Biochemist: A phenylalanine ringed by binder side chains marks this site on an XRE-family helix-turn-helix transcriptional regulator from Sharpea.

The target sequence is: MKKEFTVEYQQVLVGMRIRELRKKQGMSQEALALRSGVDRTYITTLEAGTRNMSIVSISKVCHGLNLSLEEFFTSPLFGQLIQDDTEE

The starting 71-residue minibinder is: PPESPEYGYTLKEKKALFKELERIHEKYMRKGYRGSAAIRIILNLLAQAKIDIKEMKKLLKELGVSEDENQ

Backbone model:
């Protein structure tokens, strides 16, 4: 039996990372949206893990956070191994 | 219909982002991050972007617009 790395789980992880980085900088969701050039609702739903992400949207958010895409993904949050099968 | 902010990138700009993510993926694979959440998320983003780029090329062809796709 395999544990699934679903689209929903990916959205949750990305949202958690965005919220973590935003809060570390003391930034409101409104401020991040303004800096990213996206609607505030877009930030809210991304952080909640309820919206599909795209390469463009993540790039825009990273710009608003003043981070590279590489820095965004360099976190213990994303370092865990995703096992295709946990029956072992 | 597409969401305005996310579909405002040109074909050239999307290709550049695609290549940047490919570079990050290769770097992570060499660092031994195979099977990590980061790798799986990056691969899914690359797959999605590949589809989007293909769809954009198809739309331009259907409209009869010739795009310069020089690399």
């Amino acid at each position: 039996m395999k544990k699934e790395f679903t689209v929903e789980y990916q959205q949750v992880l990305v949202g958690m990372r965005i919220r973590e980085l935003r809060k570390k900088q003391g930034m409101s969701q409104e401020a991040l949206a303004l800096r990213s050039g996206v609607d505030r609702t877009y930030i809210t739903t991304l952080e909640a893990g309820t919206r599909n992400m795209s390469i463009v949207s993540i790039s825009k958010v990273c710009h608003g956070l003043n981070l590279s895409l590489e820095e965004f993904f360099t976190s213990p949050l994303f370092g865990q191994l995703i096992q295709d099968d946990t029956e072992e | 219909p597409p969401e305005s902010p996310e579909y405002g990138y040109t074909l050239k700009e999307k290709k550049a982002l695609f290549k940047e993510l490919e570079r990050i993926h290769e770097k992570y694979m060499r660092k031994g991050y195979r099977g990590s959440a980061a790798i799986r998320i990056i691969l899914n983003l690359l797959a999605q972007a590949k589809i989007d780029i293909k769809e954009m090329k198809k739309l331009l062809k259907e409209l009869g617009v010739s795009e310069d796709e020089n690399q």

Structural biologist: That is target Phe73. All structures and binding changes here are computed predictions, not measurements.

Biochemist: The binder's loop residue Tyr9 rests on target Val56 and Lys60, and its helix 2 residue Ile42 on Phe73. Do Y9R and I42A make a better or worse binder?

Structural biologist: A far worse one is predicted, with no reliable pose. Both replacements may remove hydrophobic packing, but their effects can't be separated.

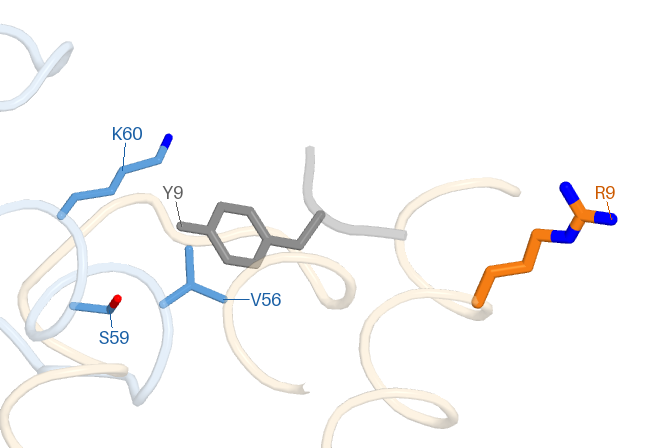
Y9R overlaid on the earlier pose, with the old side chain gray, the new one orange, and target Val56, Ser59 and Lys60 blue. Each close-up shows one of several predicted models, with close polar atoms joined by dashes; a bond that most other predictions lack is treated as absent in the text.

Biochemist: Leu21 in binder helix 1 touches target Ile55 and Leu69; Arg40 in helix 2 touches target Phe5. Would you keep L21F with R40M?

Structural biologist: Drop it; predicted binding suffers badly, and the placement becomes uncertain. Phenylalanine might crowd the leucine's space, though methionine could also contribute.

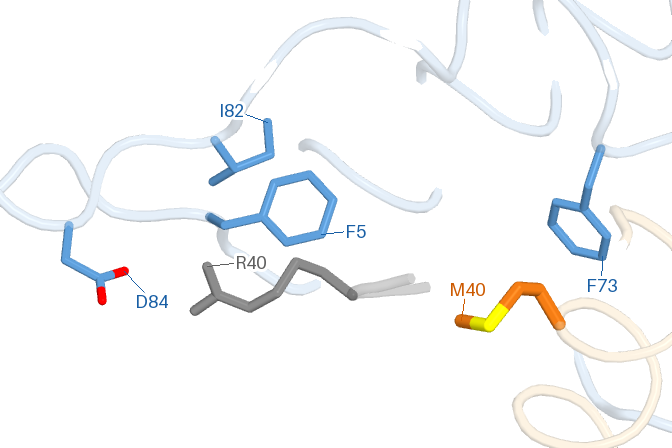
R40M overlaid on the earlier pose, near target Phe5, Ile82 and Asp84.

Biochemist: With only R40L changing that contact with target Phe5, would the complex be more or less stable?

Structural biologist: Far less stable, as modelled. There is no dependable pose to explain why.

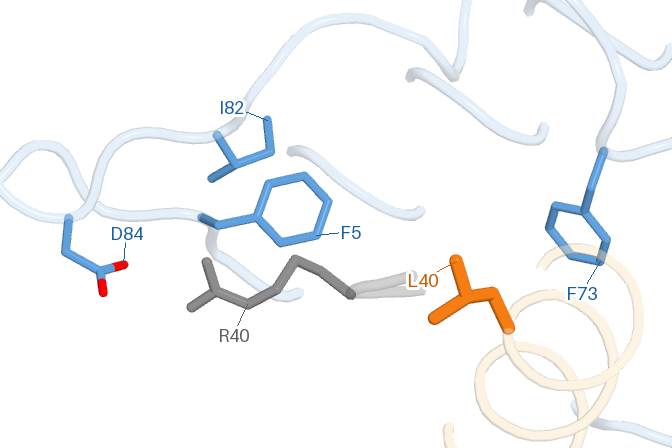
R40L overlaid on the earlier pose, near target Phe5, Ile82 and Asp84.

Biochemist: Binder loop residues Glu6 and Gly35 graze the target near Val56 and Leu81, respectively; Leu45 in helix 2 meets target Met53, Ser54 and Ile58. How does the E6W, G35W, L45V mutant rank?

Structural biologist: Far below the start in predicted binding, with no settled pose. The tryptophans may be too bulky, or valine too short.

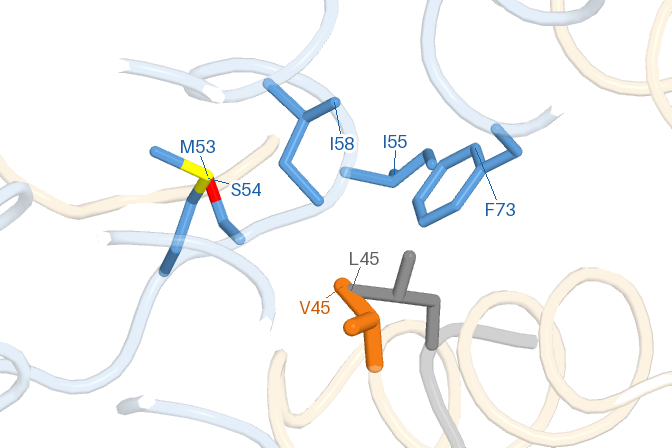
L45V beside target Met53, Ser54 and Ile58.

Biochemist: Binder Glu20, in helix 1, lies against target Leu69. What happens to binding with E20Y?

Structural biologist: It is predicted to fall sharply. The pose is unreliable, so a poor fit for the ring is only a guess.

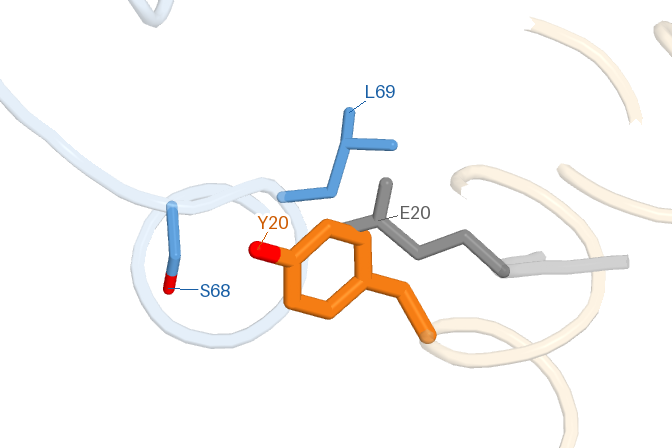
E20Y beside target Ser68 and Leu69.

Biochemist: In the binder's loops, Glu6 brushes target Tyr42 and Val56, and Ser36 brushes target Phe78, Gln80 and Leu81. Is the E6Y, S36I mutant a better or worse binder?

Structural biologist: Much worse in the prediction, and not reliably placed. Perhaps one of these loops tolerates extra bulk poorly.

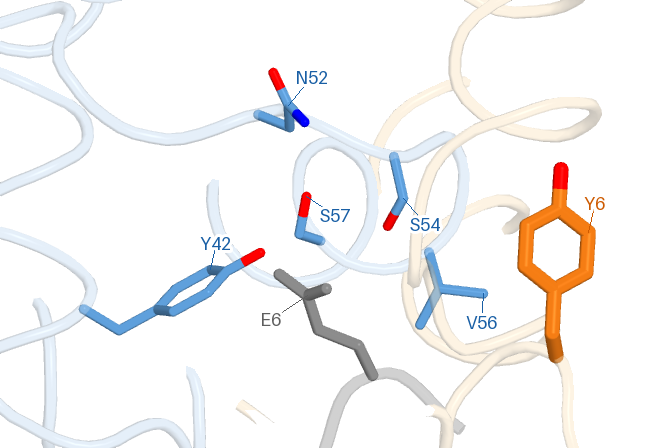
E6Y overlaid on the earlier pose, near target Tyr42, Ser54 and Val56.

Biochemist: Tyr28 in binder helix 1 contacts target Glu70 and Phe73, and hydrogen-bonds to Thr74 and the Glu70 and Thr74 backbones. Keep Y28F or drop it?

Structural biologist: Keep it; predicted binding improves, making this the best design so far. The ring retains both packing partners without the hydrogen bonds. Possibly those bonds don't repay the cost of stripping water from the hydroxyl.

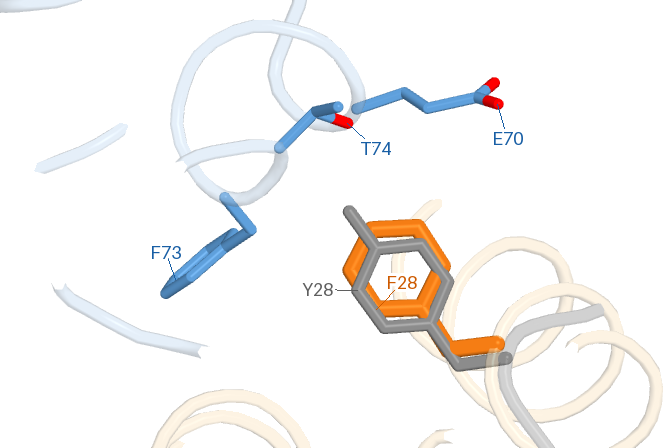
Y28F beside target Glu70, Phe73 and Thr74.

Biochemist: Binder Lys31, in helix 1, only just reaches target Glu70. Would K31M make the complex more or less stable?

Structural biologist: About equally stable, as computed. Methionine finds no lasting contact, suggesting a peripheral position, and lysine stays.

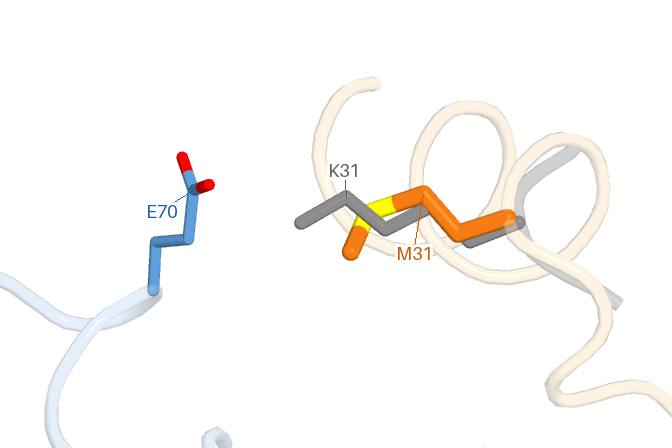
K31M near target Glu70.

Biochemist: Binder Arg40 and Ile42 still meet target Phe5 and Phe73, respectively. Where does R40Y with I42L rank?

Structural biologist: Level with the best design so far in predicted binding, so neither is adopted. Both keep their partners, which may explain the tie. Binder Pro5 gains target Val38, while binder Ile41 loses Phe5.

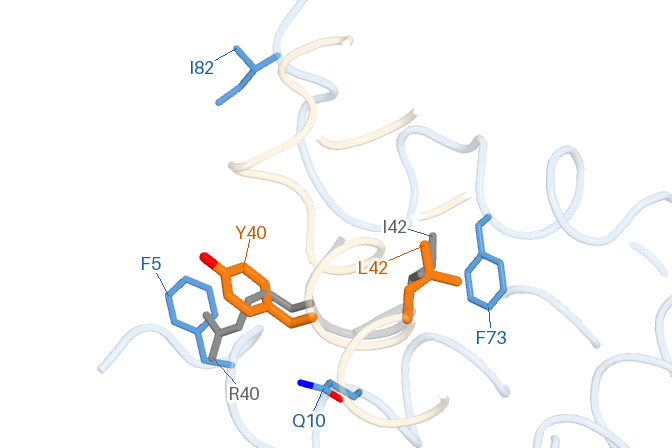
R40Y and I42L with target Phe5, Gln10, Phe73 and Ile82.

Biochemist: What happens to binding with R40L, beside target Phe5, now that the binder carries Phe28?

Structural biologist: It is expected to stay put, so arginine remains. Leucine touches target Phe5 and Ile82, and binder Asn44 gains packing against target Gln10. The same replacement is very damaging alongside Tyr28, so its effect apparently depends on the background.

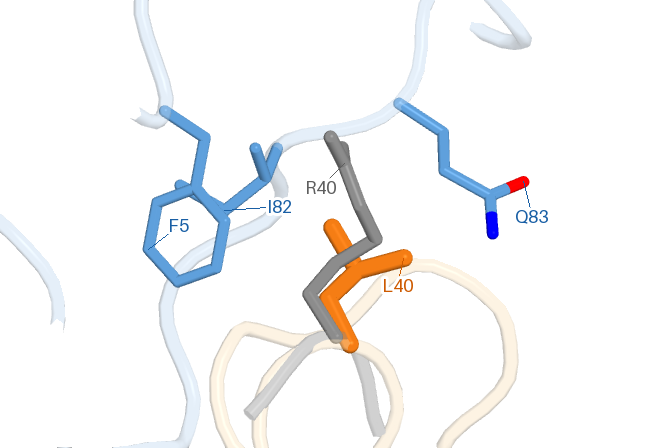
R40L beside target Phe5, Ile82 and Gln83.

Biochemist: Binder Ser36 skims the target loop from Phe78 to Ile82, while Ile39 in helix 2 has no steady partner. Do S36T and I39V make a better or worse binder?

Structural biologist: A better one by prediction, and both carry forward. Thr36 settles against target Gly79, and Val39 still has no partner. Binder Gln48 gains contact with target Ser54 and a hydrogen bond to the Met53 backbone. Threonine's extra methyl may improve the fit, but neither replacement is isolated.

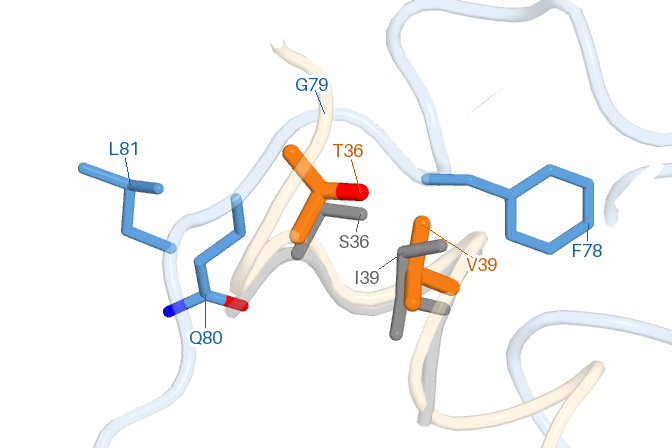
S36T and I39V with target Phe78, Gly79, Gln80 and Leu81.

Biochemist: Lys54 in binder helix 2 makes no consistent target contact. Would you keep K54E?

Structural biologist: Either way; modelled binding doesn't shift, probably because glutamate makes none either. Lysine stays.

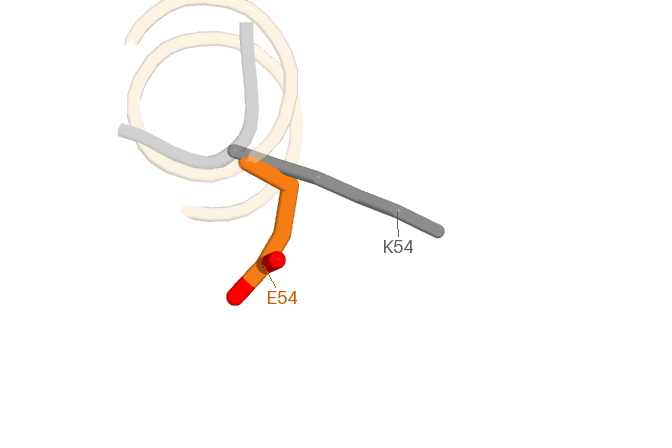
K54E, with no target residue close enough to draw.

Biochemist: Binder Ile41, in helix 2, nestles among target Phe5, Gln10, Val14, Phe73 and Phe78. Is the complex more or less stable with I41R?

Structural biologist: Less stable, as predicted. Arginine hydrogen-bonds to target Gln10, Asn52 and the Met53 backbone, but loses Phe5 and Phe78. Binder Leu45 and Gln48 also lose their hold on Met53. Polar bonds seem a poor trade for filling this hydrophobic pocket.

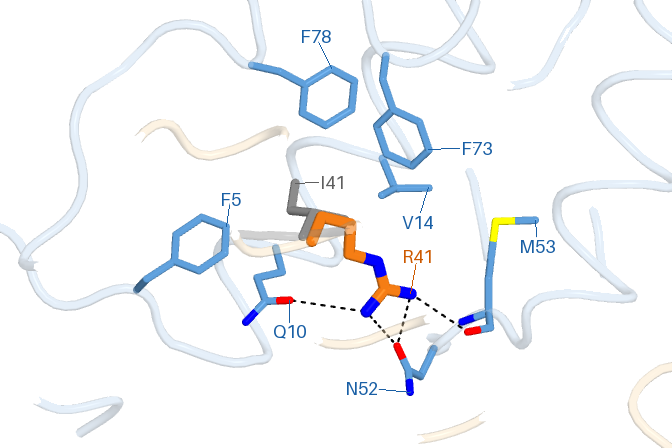
I41R among target Phe5, Gln10, Asn52, Met53 and Phe78.

Biochemist: Binder Pro1, at the terminus, and Lys57, in helix 2, lack steady contacts; Arg40 touches target Phe5 and forms a salt bridge with Asp84. How do P1S, R40L and K57E together rank?

Structural biologist: Above the best design so far in predicted binding, so all three carry forward. Leu40 gives up the salt bridge and lies against target Phe5, Ile82 and Gln83. Binder Gly35 gains a backbone hydrogen bond with Gln83, although binder Pro5 and Ala37 lose target Ser57 and Ile82, respectively. A better-seated target loop could explain it, but leucine can't take sole credit.

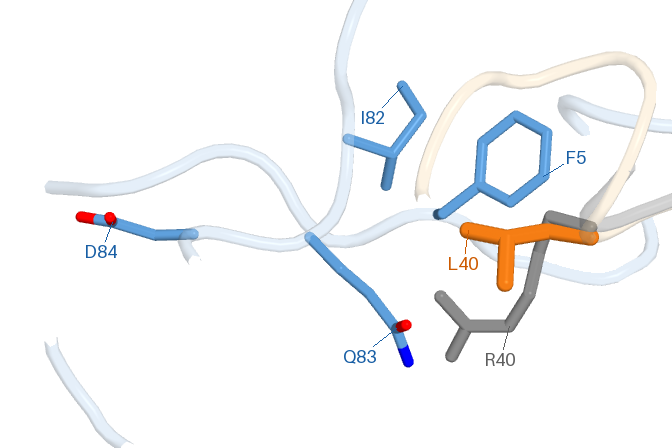
R40L beside target Phe5, Ile82, Gln83 and Asp84.

Biochemist: Binder Tyr9 meets target Val56 and Lys60, Glu20 meets target Leu69, and Leu45 meets target Met53, Ser54, Ile58 and Phe73. What happens with Y9I, E20V and L45R?

Structural biologist: Predicted binding drops steeply, leaving no trustworthy pose. Burying arginine's charge is a plausible cause, though either other replacement could matter.

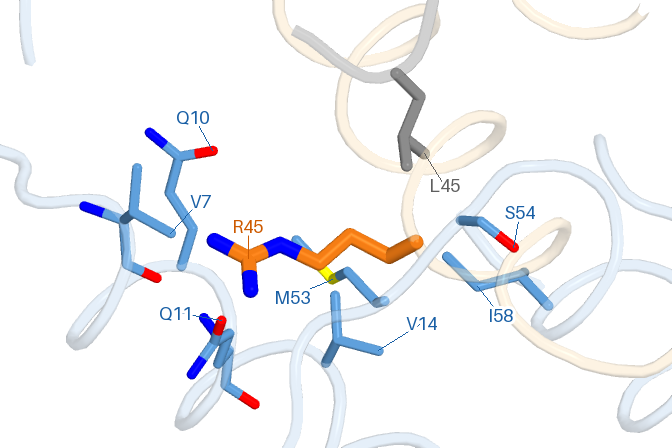
L45R overlaid on the earlier pose, near target Gln10, Met53 and Ile58.

Biochemist: Binder loop residue Arg34 grazes target Leu81, and Leu40 touches target Phe5, Ile82 and Gln83. Do R34A and L40Y give a better or worse binder?

Structural biologist: Neither; predicted binding stays comparable, and they aren't adopted. Ala34 still grazes Leu81. Tyr40 keeps Phe5 and Ile82, which may suffice, although it and binder Gly35 lose Gln83. Binder Pro5 regains target Ser57.

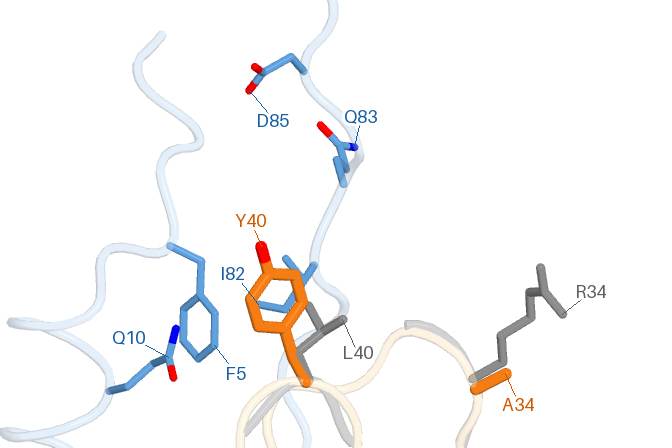
L40Y and R34A with target Phe5, Ile82 and Gln83.

Biochemist: Binder Thr36 touches target Gly79, Leu40 has those same partners, and Asp52 in helix 2 has no steady one. Keep or drop T36S, L40F and D52N?

Structural biologist: Drop them; computed binding suffers. Ser36 merely brushes target Phe78, Phe40 retains only target Phe5, and binder Asn52 has no partner. Binder Ala38 gains target Phe73, but Gly35 and Ala37 lose backbone hydrogen bonds to the target's Gln80 to Gln83 stretch. That looser grip probably accounts for the decline.

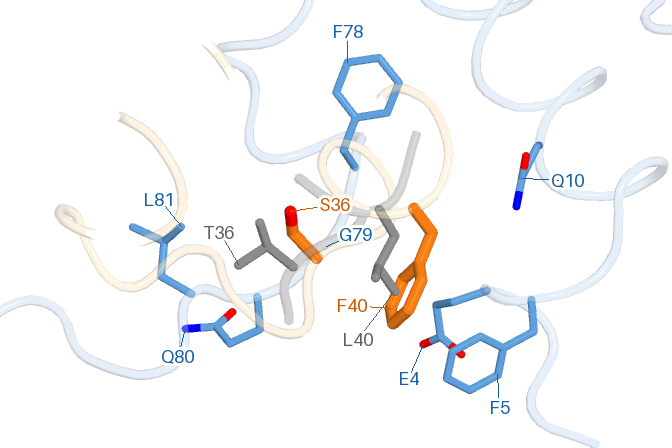
L40F and T36S with target Phe5, Phe78 and Gly79.

Biochemist: Binder Glu20 still rests on target Leu69. Would E20P leave the complex more or less stable?

Structural biologist: Far less stable in the prediction. Proline makes no steady contact, and binder Lys14, Leu17 and Ala49 lose target Val56, Ser59 and Ile55, respectively. Lacking a backbone amide hydrogen, proline probably distorts helix 1.

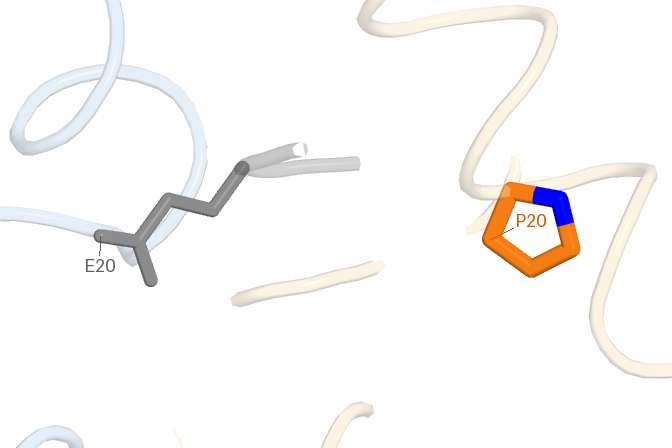
E20P with the old binder overlaid on the new pose and no target residue close enough to draw.

Biochemist: Which design is best overall?

Structural biologist: The one carrying P1S, Y28F, S36T, I39V, R40L and K57E, predicted to bind far better than the start, with a confidently modelled interface.

Its sequence is: SPESPEYGYTLKEKKALFKELERIHEKFMRKGYRGTAAVLIILNLLAQAKIDIKEMEKLLKELGVSEDENQ

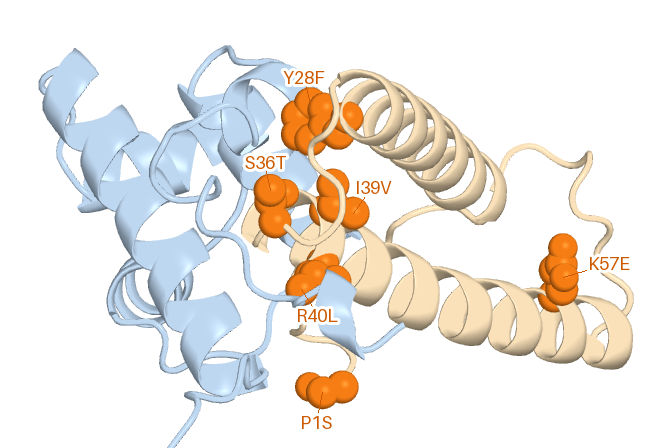
The final complex, with the target pale blue, the binder pale orange, and side chains that differ from the start as orange spheres.

Biochemist: What does this target want from a binder?

Structural biologist: The predictions favor a hydrophobic center: binder Phe28, Ile41, Ile42 and Leu45 around target Phe73, with Ile41 also reaching target Phe5 and Phe78. Alongside, binder Tyr9, Leu17 and Leu21 cover the target's Ile55 and Val56 patch. Polar contacts join binder Lys27 to target Glu70 and binder Asn44 to target Gln10.

They also favor small binder residues, Gly35, Thr36, Ala37 and Ala38, against the target's Phe78 to Gln83 loop, held largely by backbone hydrogen bonds. Leucine or tyrosine suits binder position 40 in the improved background. They disfavor arginine at 41 and proline or tyrosine at 20. Bulky loop replacements and changes to Tyr9 or Leu45 also look risky, though that evidence comes only from combined replacements.